# Fitting a minibinder to 6,7-dimethyl-8-ribityllumazine synthase

The starting design is a 93-residue minibinder that lays its first helix along 6,7-dimethyl-8-ribityllumazine synthase from an unclassified Verrucomicrobiota bacterium. That helix meets nonpolar patches and charged side chains, while the second helix touches a loop near the target's N-terminus.

Target sequence: MSRNFPQSPEQSLLFSEEAPLITIIASEYNASFVDAMLEQTQQELRKLDSRTIIKVIRVPGALEIPLLVKLVAERHKSSAIIALGVIIRGETAHADLIAEAITHALLNLSLDYCLPVIHEVLLLNNEEQAQVRCVNGPLYRGVEAARAAIGAIAATRFI

Starting design: GDDDGGGPGETPRERIIRILRRMRNLALAQAYAVDRVIQRLKDKLYDLERDKDNPDAAELAALLKAAIAKAQALFDKYMEQHQYYLEEIRELQ

A model of the two together, with the target as the first chain:
């Protein structure tokens, strides 16, 4: 066993006396965009509440996300689940149908488990839209996902 | 009835801390609900300013910018309230 270190002072505690557990389920499809969002989400969560426990699960594509949300909701005590994905029109003939199916599935899972599910599976027209929302800004969806998760947890704990 | 959720044997100090924690959580929830609105408005503004075919783009952008500024002020207010409750809790612990 290593040395007994003093605990670091708590610097960024926004709420909750119990550290929130947040599970991020991120698709590997369009990895350059999704990985950038994932990094932003993790960094923002740590800034918002330094005690946040983050678990990351990767899935091959966006269609696999709802199954993993269900499994996590059934098996773990996550305070919220964040779904990250990028679908760009033109990469598949069925992009709108896939995005709609995912949206309905994630909403139903959130309601079924009374658990915040933050939906950031983006349906975008082109890579420029993905760059400005996932990578370069100024529309940082990964940051927004973190903030939405913290806000949803706060709301559930107020009630 | 007493809906603040206190238990038997709770001291007055513990009751105040519990109430402050609820108010802290409410302020945070309100702040990030407003932040969600701000981000949706910024997303719309970004695309609007790139829409060369919209003759009303300048007028609509001005309205969006005003709404964003108003929402930002509200976000700042809720975050100030959140910070206030955090400090009150720390002083009592």
């Amino acid at each position: 066993m290593s040395r007994n270190f003093p605990q670091s002072p708590e610097q960024s505690l926004l709420f909750s006396e119990e550290a929130p557990l947040i599970t991020i389920i991120a698709s590997e499809y369009n990895a350059s965009f999704v990985d950038a969002m994932l990094e932003q989400t993790q960094q923002e969560l740590r800034k918002l509440d330094s005690r946040t426990i983050i678990k990351v699960i990767r899935v091959p594509g966006a269609l696999e996300i709802p199954l993993l949300v269900k499994l996590v909701a059934e098996r773990h005590k996550s305070s919220a689940i964040i779904a990250l994905g990028v679908i760009i029109r033109g990469e598949t003939a069925h992009a709108d149908l896939i995005a709609e199916a995912i949206t309905h599935a994630l909403l139903n899972l959130s309601l079924d488990y009374c658990l915040p599910v933050i939906h950031e599976v983006l349906l975008l027209n082109n890579e420029e839209q993905a760059q400005v929302r996932c990578v370069n800004g100024p529309l940082y969806r990964g940051v927004e996902a973190a903030r939405a998760a913290i806000g949803a947890i706060a709301a559930t704990r107020f009630i | 009835g007493d809906d603040d959720g206190g238990g038997p044997g709770e001291t007055p100090r513990e009751r105040i801390i519990r109430i402050l924690r609820r108010m802290r959580n409410l302020a945070l929830a309100q702040a990030y609900a407003v932040d969600r609105v701000i981000q949706r408005l910024k997303d719309k503004l970004y695309d609007l300013e790139r829409d060369k075919d919209n003759p009303d783009a300048a007028e609509l952008a001005a309205l969006l910018k005003a709404a964003i500024a108003k929402a930002q002020a509200l976000f700042d207010k809720y975050m100030e309230q959140h910070q206030y409750y955090l400090e009150e809790i720390r002083e009592l612990q």

All structures and binding outcomes here are computed, and none is measured. Edits always refer to binder residues.

## Y32R

Binder Y32 rests against target R147, I150 and G151. Can arginine take its place?

Prediction: The modelled interaction gets much weaker, and no reliable pose emerges. Arginine probably suffers from lacking a flat ring and bringing positive charge beside R147.

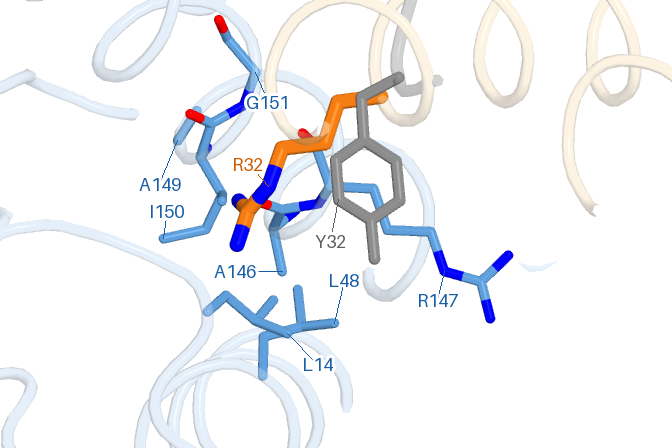
Y32R overlaid on the earlier pose near target R147, I150 and G151, with the old side chain gray, the new orange and target residues blue. Here and below, any dashes link polar atoms that lie close in one sampled model; the text goes by what most predictions agree on, which may be fewer bonds.

## R24K/D43L

R24 forms a salt bridge with target E17, and D43 pairs with target R133 and R141. What do lysine and leucine do here?

Prediction: Predicted affinity falls. The binder shifts, K24 hydrogen-bonds to the target's L14 backbone and touches F15, and L43 lies against R133 and L139. These contacts apparently cannot repay the lost salt bridges.

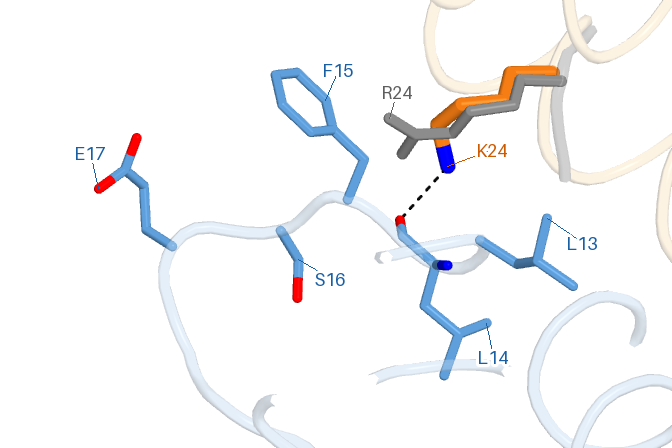
R24K beside target L14, F15 and E17.

## R22F/Y46E

R22 touches target F158 and hydrogen-bonds to its backbone, while Y46 covers target V132, P138 and L139. How does trading a charge for a ring, and a ring for a charge, fare?

Prediction: This is a far poorer predicted binder, with no dependable placement. Glutamate seems ill suited to that nonpolar patch, but either edit could be responsible.

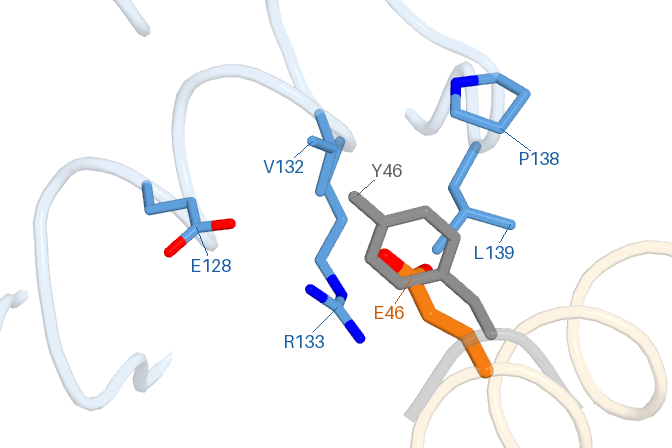
Y46E overlaid on the earlier pose near target V132, P138 and L139.

## D43L

What if D43, the partner of target R133 and R141, becomes leucine on its own?

Prediction: The edit is computed to be strongly unfavorable. L43 touches R133 but cannot balance either arginine's charge, which likely explains the loss. The milder drop with R24K/D43L suggests that K24 partly compensates.

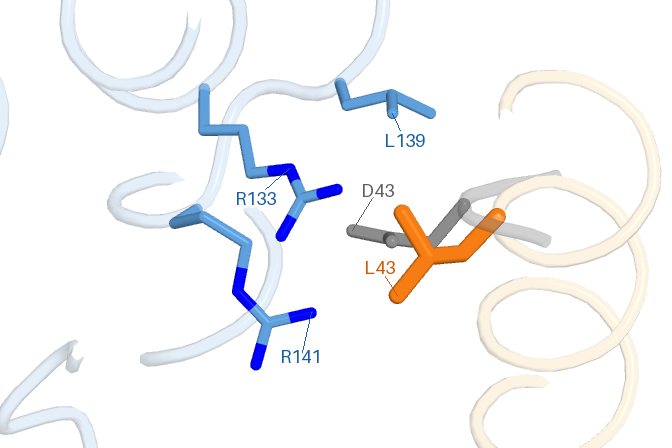
D43L beside target R133 and R141.

## Y32F/Q39N

Y32 lies on target R147, I150 and G151, and Q39 on target E144. What comes of removing a hydroxyl and shortening an amide side chain?

Prediction: The modelled interaction gets stronger, and this design becomes the running best. In a shifted pose, both positions keep their partners, F32 also reaches target L48, and N39 hydrogen-bonds to target R3. A less polar ring may suit the site, though the credit cannot be divided.

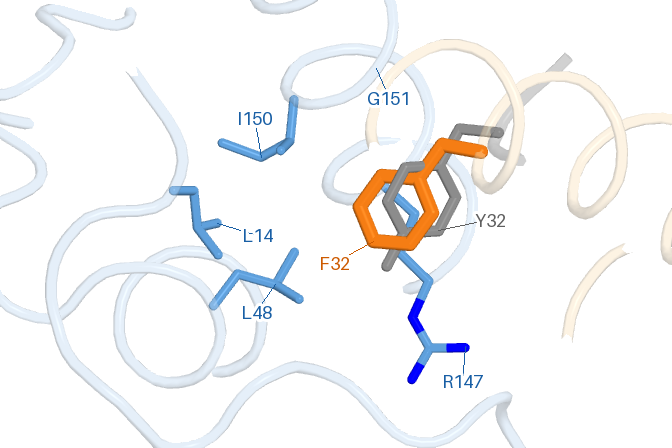
Y32F among target L48, R147, I150 and G151.

## R24A

In the running best, R24 only grazes the target loop from L14 to E17. What happens when it shrinks to alanine?

Prediction: Predicted affinity rises, so R24A is carried forward with Y32F/Q39N. A24 makes no lasting contact, but the binder resettles: R21 hydrogen-bonds to target S16, N25 does so to E17, and L86 meets S16. Removing a bulky side chain plausibly lets its neighbors engage the loop.

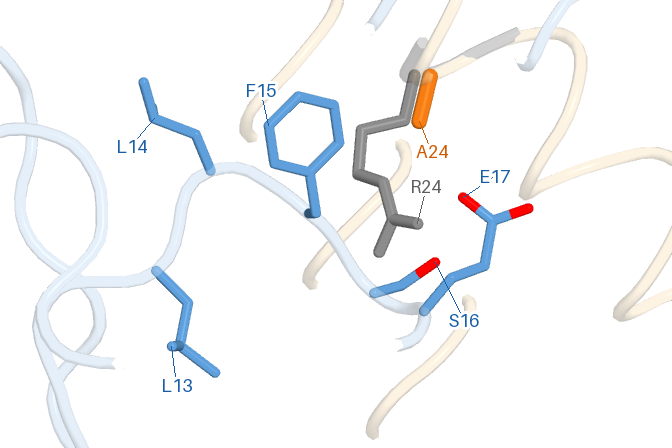
R24A facing target L14, F15, S16 and E17.

## R22K

R22 leans on target F158 and hydrogen-bonds to its backbone. Is lysine equivalent?

Prediction: Predicted affinity holds about level, and the running best stands. K22 keeps the hydrogen bond without the packing, hinting that the bond matters more.

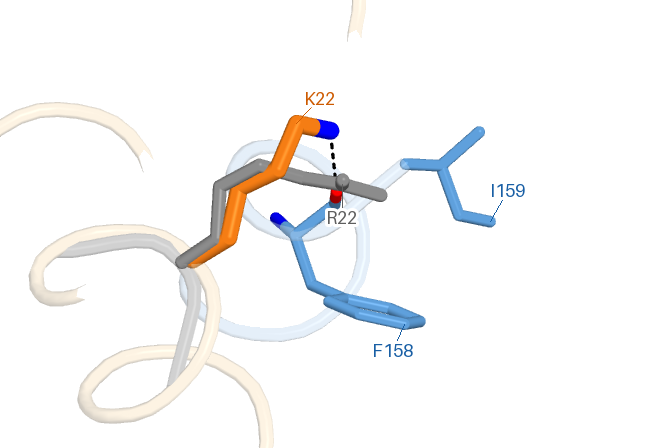
R22K beside target F158 and I159.

## L28T/R36K

L28 nestles against target L14, F15 and A154, while R36 now has no persistent partner. How do threonine and lysine compare?

Prediction: The pair is predicted to weaken binding. T28 retains only A154, K36 touches target A148, and the hydrogen bonds to S16 and E17 disappear. A smaller, polar side chain may cover this greasy patch poorly, although R36K could contribute.

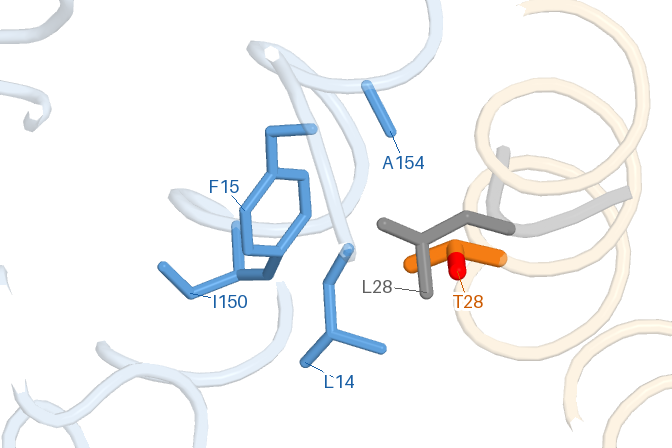
L28T near target L14, F15 and A154.

## Y46H

Y46 sits on target V132, P138 and L139. Will a different aromatic ring serve?

Prediction: Predicted affinity falls sharply, and the binder has no convincing pose. Histidine is smaller and more polar, so this patch probably needs tyrosine's broader nonpolar face.

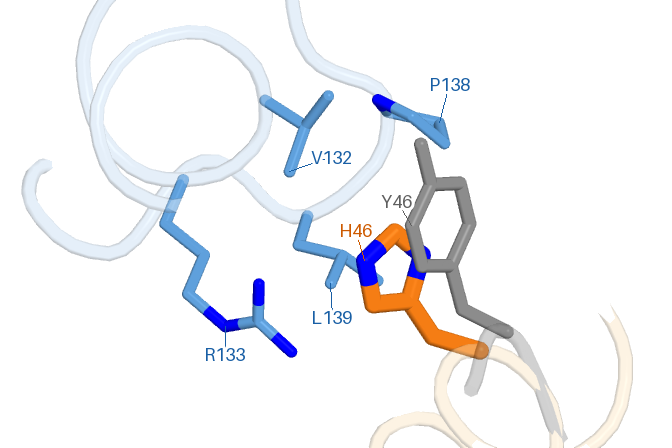
Y46H overlaid on the earlier pose near target V132, P138 and L139.

## Q83H

Q83, on the second helix, just brushes target L14. What does histidine change?

Prediction: The modelled interaction is essentially unchanged, and the edit is not kept. H83 only skims target F5, so the position appears peripheral.

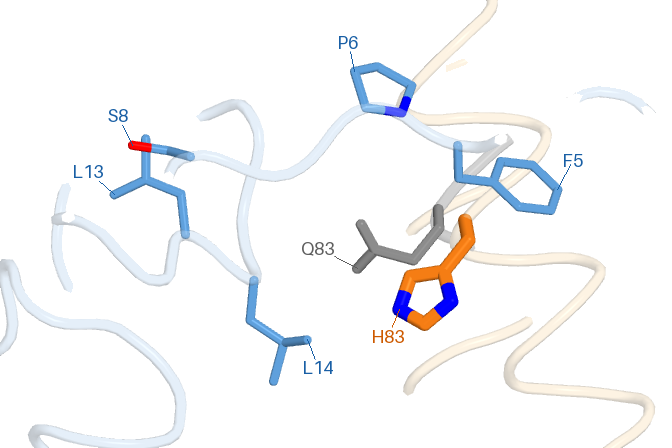
Q83H near target F5 and L14.

## N25K/R40D

N25 hydrogen-bonds to target E17 and touches R157 and F158. R40 pairs with target E144 but sits near the like-charged R141. What follows from adding one charge and reversing another?

Prediction: The combination is computed to be highly unfavorable. The binder adopts a different pose, with K25 against target C114 and D40 paired with R141. That salt bridge seems a poor trade for the earlier arrangement, whichever edit displaces it.

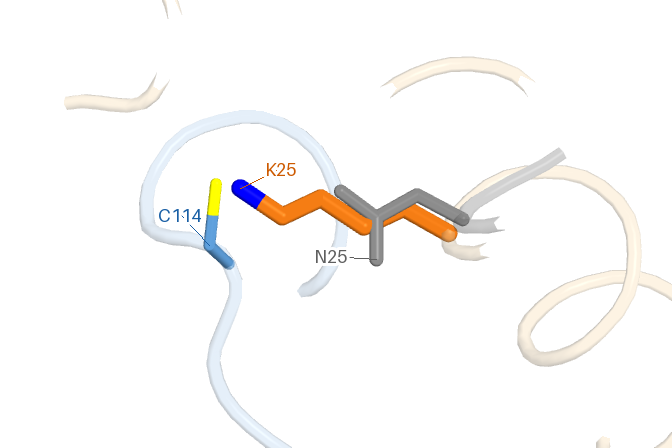
N25K near target C114, with the earlier binder overlaid on the new pose.

## L86A

L86, on the second helix, contacts target L14 and S16. Does its bulk matter?

Prediction: Predicted affinity stays about the same, and L86 is retained. The binder shifts so that A86, A24 and R21 meet target F15, perhaps offsetting the contacts R21 loses with S16 and E17.

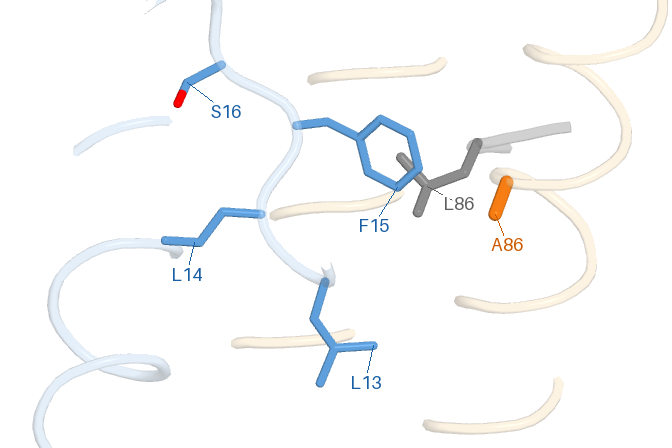
L86A beside target L14, F15 and S16.

## R22V/N39V

R22 holds the backbone of target F158, and N39 rests on target E144. How does valine do at both sites?

Prediction: The modelled interaction gets far weaker. Each valine touches the same partner in a shifted pose, but the hydrogen bond to F158 is gone. That loss and valine's low helix propensity are plausible causes, with neither edit tested alone.

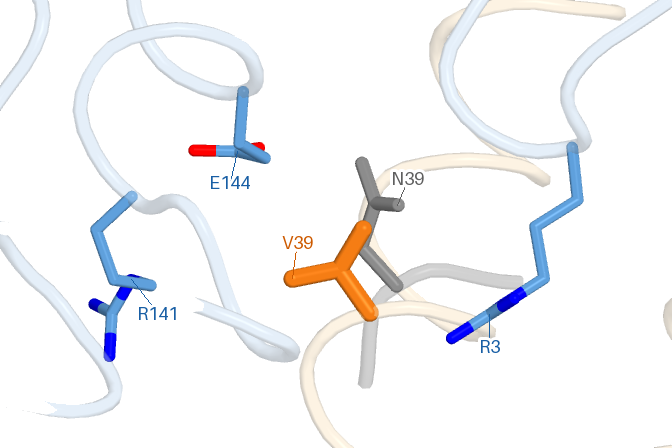
N39V near target R3, R141 and E144.

## L26R/L28V

L26 touches target F158, and L28 covers target L14, F15 and A154. What if one gains a charge and the other shrinks?

Prediction: This is a comparable predicted binder, so the running best stays. R26 still lies against F158, and V28 keeps L14 and A154 while losing F15. Beside L28T/R36K, this suggests that nonpolar character matters more than size at position 28.

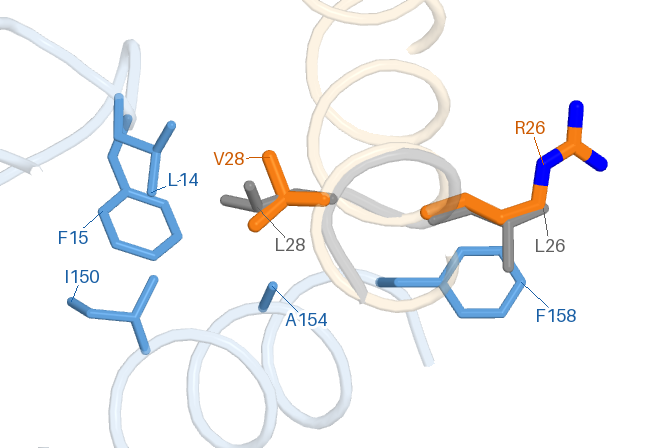
L26R/L28V near target L14, F15, A154 and F158.

## D47P

D47 forms a salt bridge with target R133. Can proline stand in?

Prediction: The edit is predicted to weaken binding greatly, leaving no trustworthy pose. Proline removes the charge and probably distorts the helix next to Y46.

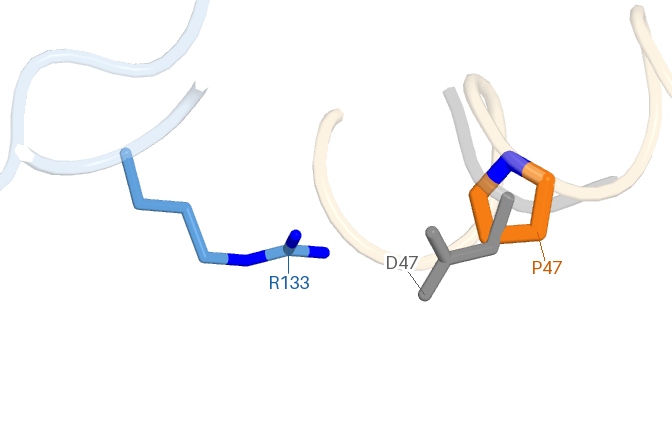
D47P overlaid on the earlier pose near target R133.

## What the target asks of a binder

The best design carries R24A/Y32F/Q39N. It is a far better predicted binder than the start, with a confidently modelled interface.

Final design: GDDDGGGPGETPRERIIRILRRMANLALAQAFAVDRVINRLKDKLYDLERDKDNPDAAELAALLKAAIAKAQALFDKYMEQHQYYLEEIRELQ

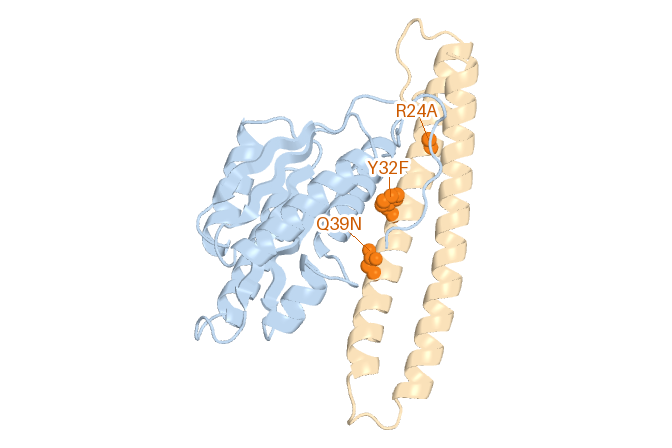
The final complex, with the target pale blue, the binder pale orange and the changed side chains as orange spheres.

The predictions favor broad aromatic rings at two binder positions: phenylalanine at 32 against target L48, R147 and G151, and tyrosine at 46 over V132, P138 and L139. They favor aspartates at 43 and 47 facing the target's R133 and R141, and a small residue at 24.

Less direct evidence supports arginine or lysine at 22 for the F158 backbone, a nonpolar side chain at 28, and keeping N25, N39 and R40. Positions 26, 83 and 86 look more forgiving.

The predictions argue against putting charged or small polar side chains at the aromatic sites, trading the acid at 43 for leucine, and placing proline at 47 in the binding helix.